# Side-chain chemistry of a minibinder against a cytidine deaminase

This site on a cytidine deaminase from Alphaproteobacteria asks a binder to cover exposed aromatic rings while also satisfying the polar groups between them. Much of the surface is loop, where tyrosines and phenylalanines lie near backbone groups available for hydrogen bonding, and adjoining helices add charged side chains. The starting design is a helical minibinder of 84 residues.

Target sequence: MSVDEAVKELVEAAQLAKGNAYAPYSRFAVGAAVRLTDGTIIGAANFENASYGLSLCAETVALAAANAQGRLGDVEAIAVVGGDTAPVTPCGRCRQILNEAEQVAARPIAIYCATRGDDSVVTYSVAELLPFAFGTKDLGCTSSRTSQE

Starting binder sequence: GTLSVEEGREILDRVEKEVPATDLDYQDQHLYNTADAAVDFYDLALRRGMSPEKIEAARERHYAAFEAFAARMNEKFGLDLSLN

In silico complex, binder last:
């Protein structure tokens, strides 16, 4: 499968997942999908709350779903689908969450943003969206074994 | 400009008090999420003594996020939020 075909497949999965959004307040659905190193794709959608500080972006839900399968360290790419004229990009909260996931995985996570599953895709890296970020490595976390001794 | 962690949190608290979730569109929510994360990470950078480069990046991100959020909230809802 070509790189373009792999990207399109992931964007289509995010588009499909968008249909599951719980967005009664904004009325704006966003879908996301993560690709794991073995080719597995996990889709998710935004999950809003009446207290909007508790709302979860589609990206966060997708990463949480990967983590629920013990696969947070296997994430290699994420697609985000939303918007009509220009694709939505990760909010600052989700950029920090992606930075953490990137450090856990010890590999770059490619970020693909599209308005629909069949249109042009804008590609970002975590470093482009969050320069000079810090996360788990900067807080001295190495492994759970070190903390248990 | 400058904005302290406490001042950023006061802006978020005021908006949450005055603007119900049903009045926010997705862009409003996106700006809120960005400011909320930015203030938390600025606070963390200071408390944990990150490198000066990372503290400054967190500070710049914090200020820019609140500048955009406050401008949007003032324009849309007539709030009088101000930054230093």
């Amino acid at each position: 499968m070509s790189v373009d075909e792999a990207v399109k497949e992931l964007v289509e999965a995010a588009q499909l997942a968008k249909g599951n959004a719980y967005a009664p307040y904004s009325r704006f659905a966003v879908g996301a999908a993560v690709r794991l190193t073995d080719g597995t794709i996990i889709g998710a959608a935004n999950f809003e709350n009446a207290s909007y500080g508790l709302s979860l972006c589609a990206e966060t839900v997708a990463l949480a779903a990967a983590n629920a399968q013990g696969r947070l360290g296997d994430v290699e790419a994420i697609a985000v689908v939303g918007g009509d004229t220009a694709p939505v990009t990760p909010c600052g909260r989700c950029r920090q969450i992606l930075n953490e996931a990137e450090q856990v995985a010890a590999r770059p996570i490619a970020i693909y943003c599209a308005t629909r599953g069949d249109d042009s895709v804008v590609t970002y890296s975590v470093a482009e969206l969050l320069p000079f970020a810090f996360g788990t490595k900067d807080l001295g976390c190495t492994s759970s074994r070190t903390s248990q001794e | 400009g400058t904005l302290s962690v406490e001042e950023g949190r006061e802006i978020l608290d005021r908006v949450e008090k005055e603007v119900p979730a049903t009045d926010l569109d997705y862009q409003d929510q996106h700006l809120y999420n960005t400011a909320d994360a930015a203030v938390d990470f600025y606070d963390l950078a200071l408390r944990r003594g990150m490198s000066p480069e990372k503290i400054e990046a967190a500070r710049e991100r914090h200020y820019a996020a609140f500048e955009a959020f406050a401008a949007r909230m003032n324009e849309k809802f007539g709030l009088d939020l101000s930054l230093n």

However plausible they seem, the structures and binding effects described here are computed, not measured. Each round applies substitutions to the running best, initially the starting design, and is judged against it. Target residues are marked as such, and all others belong to the binder.

## Round 1: p.Ala21Val and p.Asp36Gln

Together, p.Ala21Val and p.Asp36Gln are predicted to impair binding. In the loop after helix 1, valine keeps alanine's contacts with target Tyr25 and Ala50 and also reaches target Tyr52. In helix 2, neutral glutamine reduces a salt bridge with target Arg93 to a hydrogen bond, while elsewhere Glu53 leaves target Phe132. These losses may outweigh the added packing, and the starting design stays.

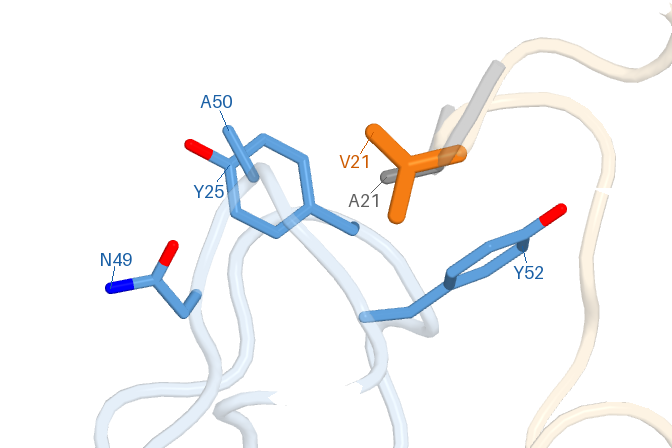
Substitution p.Ala21Val, old side chain in gray and new in orange, with target Tyr25, Asn49, Ala50 and Tyr52 in blue. Only one of the repeated predictions is pictured each time, with dashes for its possible hydrogen bonds; the discussion ignores those that don't recur across predictions.

## Round 2: p.Leu24Ala and p.Asp36Pro

The pair p.Leu24Ala and p.Asp36Pro is predicted to be strongly deleterious. Loop residue Leu24 originally rests against target Tyr52, and Asp36 pairs with target Arg93. The variant cannot be placed reliably, so its contacts are unknown. Alanine offers less nonpolar surface, and proline both removes a charge and may distort helix 2. Neither is kept.

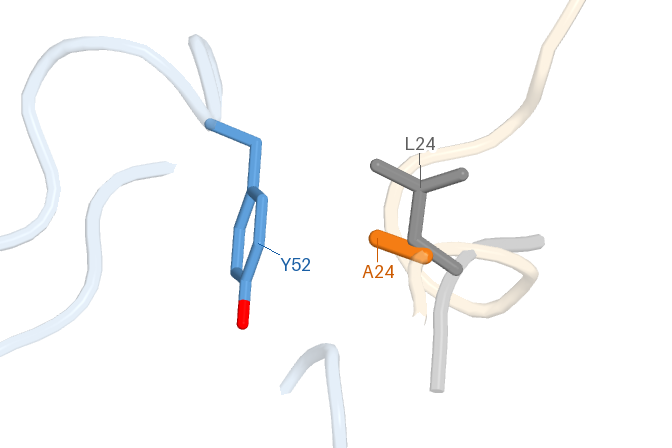
Substitution p.Leu24Ala beside target Tyr52.

## Round 3: p.Ala21Ser and p.Ala57Phe

Combining p.Ala21Ser with p.Ala57Phe is expected to hurt binding badly. Beforehand, Ala21 touches target Tyr25 and Ala50, and Ala57 in helix 3 meets target Phe132. No dependable complex emerges afterward, and the pair is dropped. A hydroxyl may suit the first contact poorly, or a bulky ring may crowd the second.

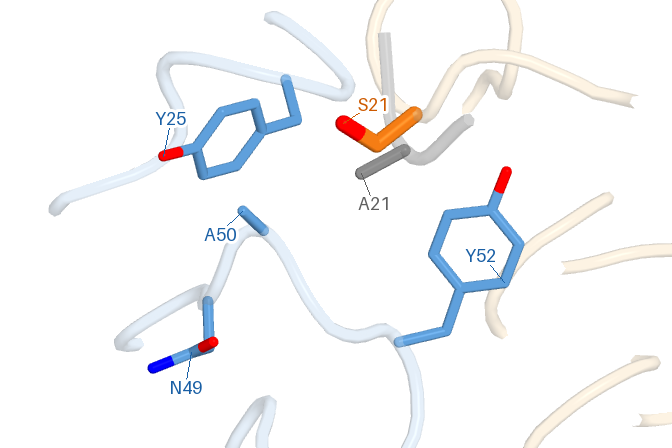
Substitution p.Ala21Ser among target Tyr25, Asn49, Ala50 and Tyr52.

## Round 4: p.Glu16Pro and p.Gln29Ile

Substitutions p.Glu16Pro and p.Gln29Ile are predicted to impair binding severely. Proline in helix 1 still touches target Tyr52 but lacks Glu16's backbone hydrogen bond to it. In helix 2, Gln29 lies against the same tyrosine and bonds to its backbone, whereas isoleucine only grazes the area. Asn33 also loses target Cys91. Poorer polar anchoring around the tyrosine is a likely cause, and both changes are discarded.

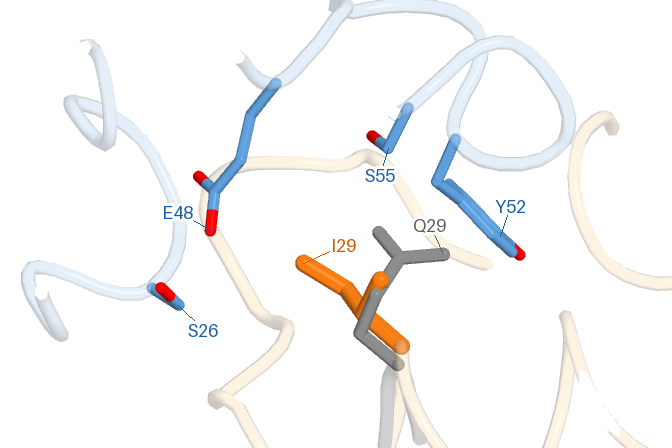
Substitution p.Gln29Ile with target Ser26, Glu48, Tyr52 and Ser55.

## Round 5: p.Ala21Pro and p.Arg61Ala

Introducing p.Ala21Pro and p.Arg61Ala is predicted to be highly deleterious. Pro21 adds target Tyr52 to alanine's contacts, but Val15 and Glu16 lose their backbone hydrogen bonds to that residue, and Thr22 leaves target Tyr25. In helix 3, alanine forfeits arginine's packing against target Leu130 and its bond to the backbone of target Pro131. New contacts between His30 and target Pro90 apparently cannot compensate, so the running best stands.

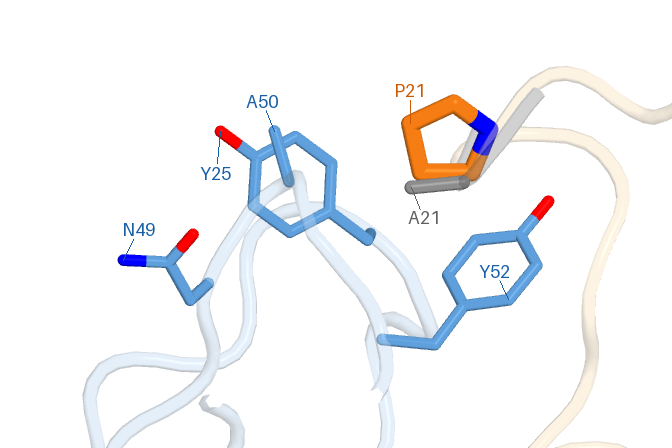
Substitution p.Ala21Pro near target Tyr25, Asn49, Ala50 and Tyr52.

## Round 6: p.His30Phe and p.Lys54Tyr

The combination of p.His30Phe and p.Lys54Tyr is expected to hurt greatly and is set aside. His30 in helix 2 hydrogen-bonds to the backbone of target Thr89 and Cys91, which a phenyl ring cannot do. Lys54 in helix 3 lies against target Phe134 and pairs with target Asp138, using a charge that tyrosine lacks. Either loss could matter, although the variant's position on the target is uncertain.

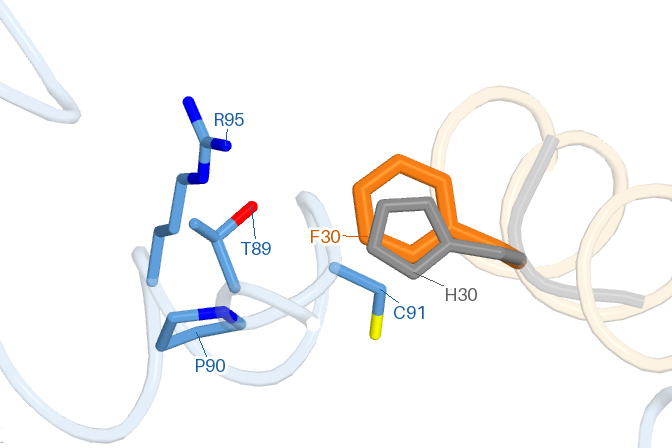
Substitution p.His30Phe with target Thr89, Pro90, Cys91 and Arg95.

## Round 7: p.Tyr26Arg and p.Leu44Met

Pairing p.Tyr26Arg with p.Leu44Met is predicted to impair binding sharply. Near opposite ends of helix 2, Tyr26 nestles against target Phe28, Val30 and Val88, and Leu44 meets target Phe134. The variant yields no trustworthy arrangement and is not retained. Placing a charge in tyrosine's nonpolar surroundings is plausibly costly, though methionine may contribute.

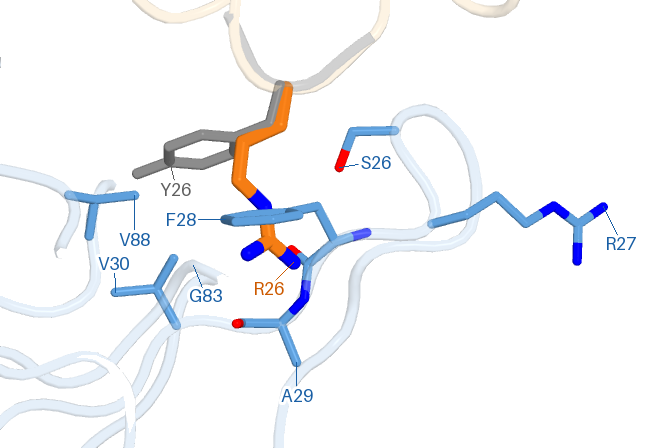
Substitution p.Tyr26Arg, overlaid on the earlier design's pose, near target Phe28, Val30 and Val88.

## Round 8: p.Tyr26Phe and p.Phe41His

Jointly, p.Tyr26Phe and p.Phe41His are predicted to be deleterious. Phe26 preserves tyrosine's nonpolar contacts. His41 in helix 2 stays against target Gln96 and gains a hydrogen bond to it, but gives up phenylalanine's contact with target Phe134. That lost aromatic packing seems the likelier cost, despite added contact between Lys54 and target Asp138. The running best is unchanged.

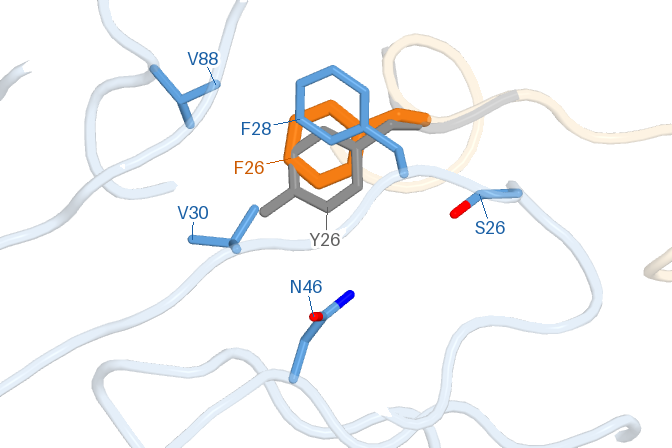
Substitution p.Tyr26Phe beside target Phe28, Val30 and Val88.

## Round 9: p.Tyr32Gln and p.Lys54Ala

Making p.Tyr32Gln and p.Lys54Ala together is expected to hurt binding severely. Tyr32 in helix 2 normally covers target Tyr52 and Gly53, and Lys54 spans target Phe134 and Asp138. The substitutions remove a broad ring and a long, charged side chain. With no reliable model of the complex, either remains a possible cause, and neither goes forward.

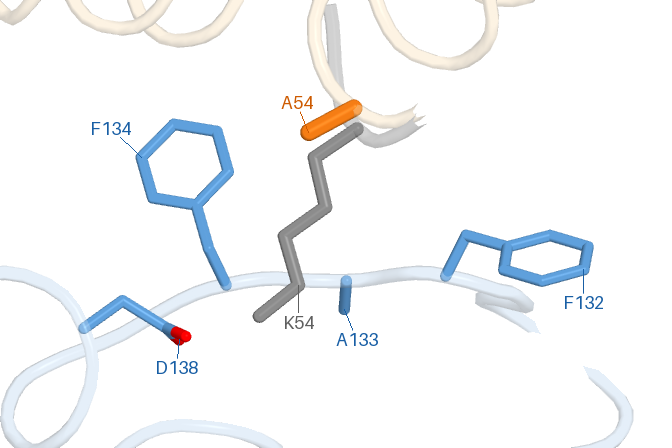
Substitution p.Lys54Ala, superimposed on the earlier design's pose, with target Phe132, Ala133, Phe134 and Asp138.

## Round 10: p.Tyr26Leu and p.Phe41Ala

The substitutions p.Tyr26Leu and p.Phe41Ala are predicted to impair binding. Leucine retains target Phe28 and Val30 but misses target Val88, while alanine no longer reaches target Gln96 or Phe134. His30 also loses its bond to the backbone of target Thr89. The smaller side chains probably leave the interface underfilled, and the variant is dropped.

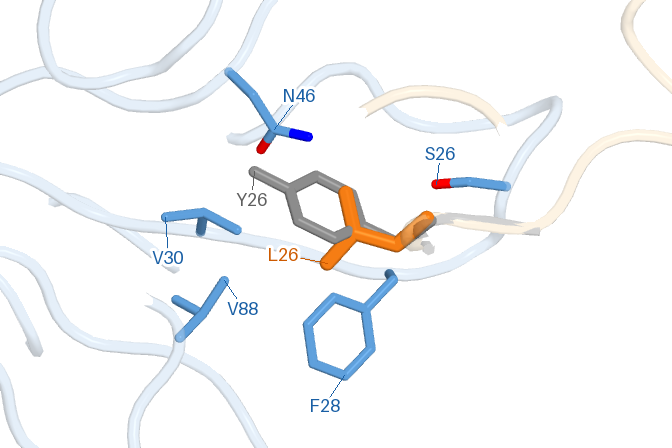
Substitution p.Tyr26Leu with target Phe28, Val30 and Val88.

## Round 11: p.Tyr26Phe and p.Asp36Asn

In combination, p.Tyr26Phe and p.Asp36Asn are predicted to be strongly deleterious and are not adopted. The new contacts cannot be modelled with confidence. Because Phe26 keeps tyrosine's packing in round 8, suspicion falls on asparagine, which resembles aspartate in shape but cannot form a salt bridge with target Arg93. Neither substitution is tested alone, however.

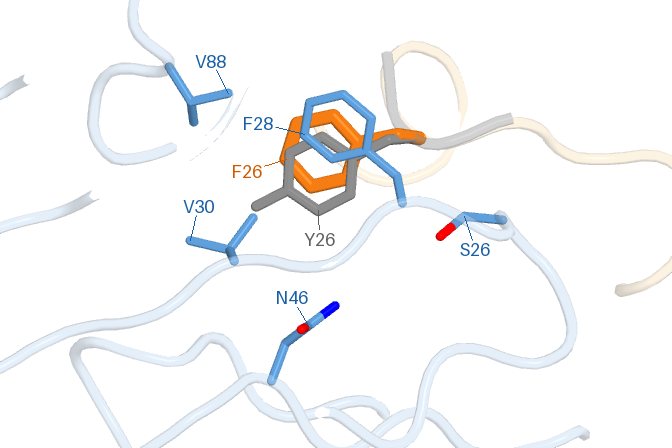
Substitution p.Tyr26Phe among target Ser26, Phe28, Val30, Asn46 and Val88.

## Round 12: p.Asp25Glu and p.Glu53Asp

Exchanging acids through p.Asp25Glu and p.Glu53Asp is expected to hurt. Loop position 25 only brushes target Ser26 with either side chain. In helix 3, the shorter Asp53 loses glutamate's contact with target Phe132. These small differences do not clearly explain the result, and the running best remains.

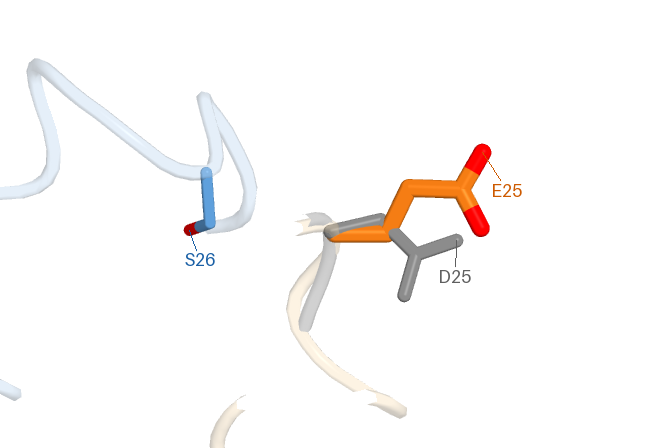
Substitution p.Asp25Glu next to target Ser26.

## Round 13: p.Gln29Phe and p.Thr34Asp

Both in helix 2, p.Gln29Phe and p.Thr34Asp are together predicted to impair binding. Phe29 spreads across target Tyr25, Ser26, Glu48, Tyr52 and Ser55 but sacrifices glutamine's hydrogen bond to the target backbone. Asp34 keeps threonine's bond to the backbone of target Gly92 without its packing. Broader contact may not repay a lost bond and a partly buried charge. The pair is discarded.

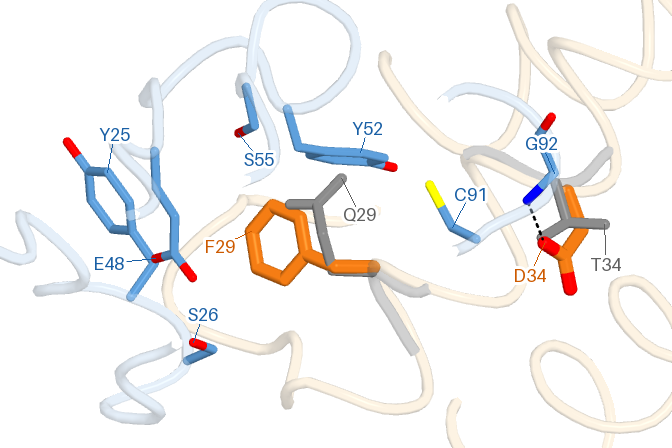
Substitutions p.Gln29Phe and p.Thr34Asp with target Tyr25, Glu48, Tyr52, Cys91 and Gly92.

## Round 14: p.Val15Leu and p.Phe41Ser

Applying p.Val15Leu with p.Phe41Ser is predicted to be deleterious. Leu15 in helix 1 keeps the backbone bond to target Tyr52 and adds packing there, while His30 and Lys54 gain contact with target Pro90 and Asp138, respectively. Ser41, however, scarcely reaches target Gln96 and loses target Phe134. As in rounds 8 and 10, removing the phenyl ring is the suspected cost, and nothing is carried forward.

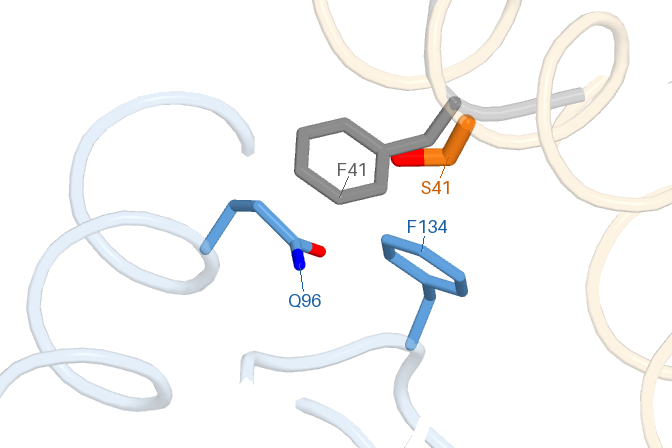
Substitution p.Phe41Ser near target Gln96 and Phe134.

## Round 15: p.Tyr26Ser and p.Gln29Lys

The pair p.Tyr26Ser and p.Gln29Lys is expected to hurt binding greatly. Serine is probably too small to replace tyrosine against target Phe28, Val30 and Val88. Lysine introduces a charge where a neutral amide bonds to the backbone of target Tyr52. No credible bound structure is available to check either idea, and the starting design stays.

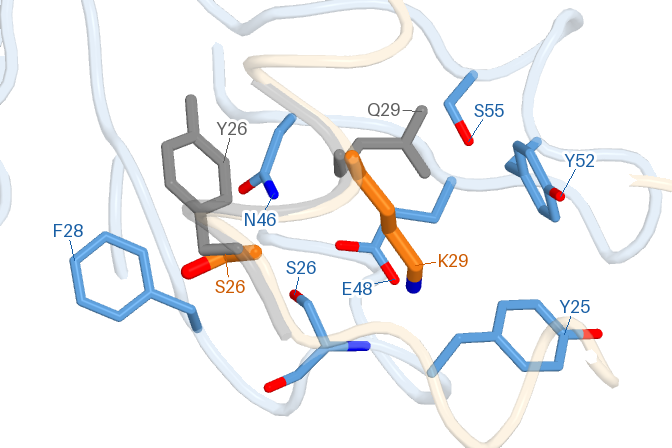
Substitutions p.Tyr26Ser and p.Gln29Lys, overlaid on the earlier design's pose, with target Phe28, Glu48 and Tyr52.

## Round 16: p.Leu24Val and p.Ala57Pro

Together, p.Leu24Val and p.Ala57Pro are predicted to improve binding. Val24 maintains the loop's contact with target Tyr52, and Pro57 maintains that of helix 3 with target Phe132. His30 gains target Pro90, while Arg48 and Glu53 lose target Leu139 and Phe132, respectively. The contacts alone do not explain the gain, though the more constrained residues may steady the bound shape. This variant becomes the running best.

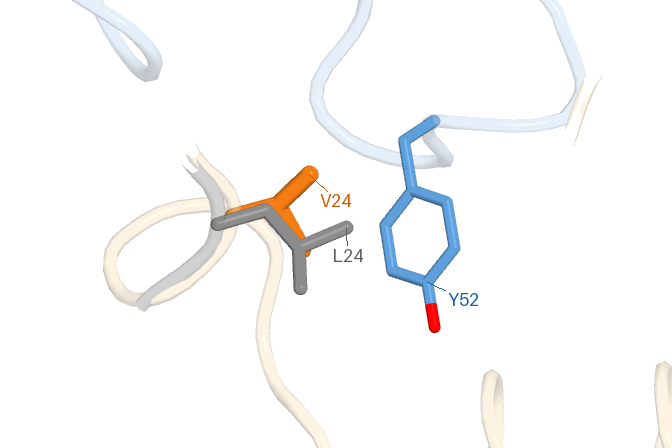
Substitution p.Leu24Val beside target Tyr52.

## Round 17: p.His30Gln and p.Met50Leu

Adding p.His30Gln and p.Met50Leu is predicted to be beneficial. Gln30 still bonds to the backbone of target Thr89 and touches target Cys91, but loses the bond to the latter and the contact with target Pro90. In the loop after helix 2, Leu50 keeps target Phe134 and exchanges target Asp138 for target Leu139, which Arg48 also regains.

Elsewhere, Gln29 trades its hydrogen bonds with target Tyr52 and Ser55 for bonding to target Glu48, and Val19 loses its backbone bond to target Tyr52. A better nonpolar match around Leu50 may help, although the two effects cannot be separated. Both substitutions join the running best.

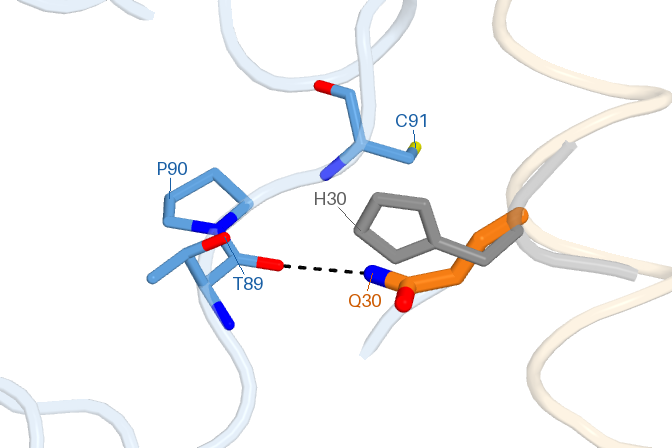
Substitution p.His30Gln with target Thr89, Pro90 and Cys91.

## Round 18: p.Ala37Leu and p.Leu50Lys

Substitutions p.Ala37Leu and p.Leu50Lys are predicted to impair binding severely. Ala37 in helix 2 sits against target Arg93, where leucine may not fit. Lysine brings a charge to the position that meets the nonpolar target residues Phe134 and Leu139. Both explanations are tentative because the variant has no reliable placement, and the round 17 design stands.

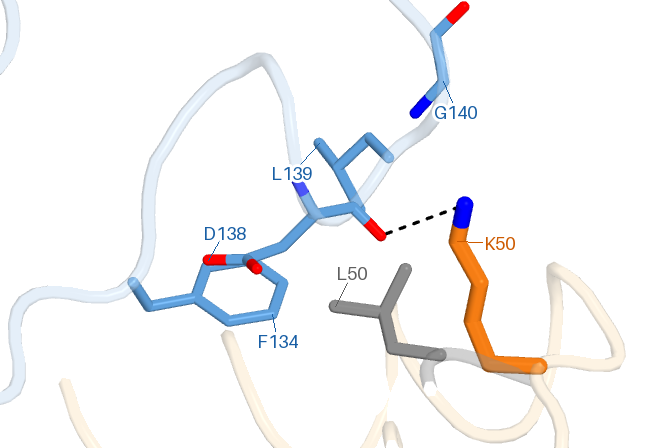
Substitution p.Leu50Lys near target Phe134, Asp138, Leu139 and Gly140.

## Round 19: p.Tyr26Met and p.Leu44Val

Combining p.Tyr26Met and p.Leu44Val is expected to hurt badly. Flexible methionine may substitute poorly for a flat ring against target Phe28, Val30 and Val88. Valine may be too short to preserve Leu44's contacts with target Phe134 and Leu139. The modelled complex is too uncertain to distinguish these possibilities, and neither change is kept.

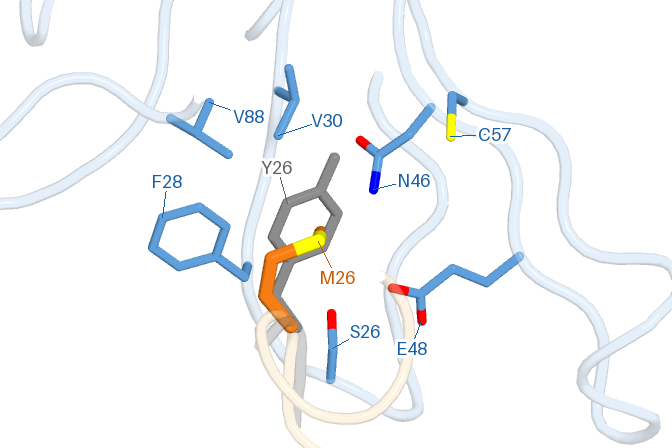
Substitution p.Tyr26Met among target Phe28, Val30, Asn46 and Val88.

## The final design

The best design overall comes from round 17 and carries p.Leu24Val, p.His30Gln, p.Met50Leu and p.Ala57Pro. Collectively, these are predicted to improve binding greatly over the start, and the interface is modelled with confidence.

Final binder sequence: GTLSVEEGREILDRVEKEVPATDVDYQDQQLYNTADAAVDFYDLALRRGLSPEKIEPARERHYAAFEAFAARMNEKFGLDLSLN

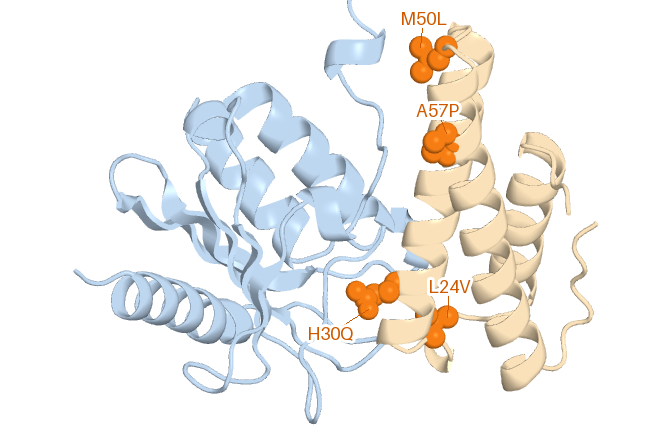
The whole final complex, with the target pale blue, the binder pale orange and side chains that differ from the start as orange spheres.

## What this target wants from a binder

Because the substitutions come in pairs, preferences at single positions are inferences. The predictions favor aromatic rings along helix 2: Tyr26 against target Phe28, Val30 and Val88, Tyr32 over target Tyr52, and Phe41 against target Gln96 and Phe134. Leu44 and Leu50 supply nonpolar cover for target Phe134 and Leu139, while compact residues suit positions 21, 24, 37 and 57.

Between these patches, the predictions favor neutral hydrogen-bonding groups: Gln29 for target Glu48, Gln30 and Thr34 for the target backbone at Thr89 and Gly92, and the Val15 backbone for target Tyr52. Long, basic side chains serve helix 3, with Lys54 pairing with target Asp138 and Arg61 reaching target Leu130 and Pro131. Asp36 also appears worth keeping, since every variant replacing it fares worse, although its salt bridge is absent from the final model.

The predictions disfavor shrinking the aromatic residues, putting charges against nonpolar patches, replacing the polar residues at positions 29 and 30 with hydrophobic ones, and adding large side chains at 37 or 57. Proline depends on context, appearing in the favored design at position 57 but in strongly disfavored variants at 16, 21 and 36.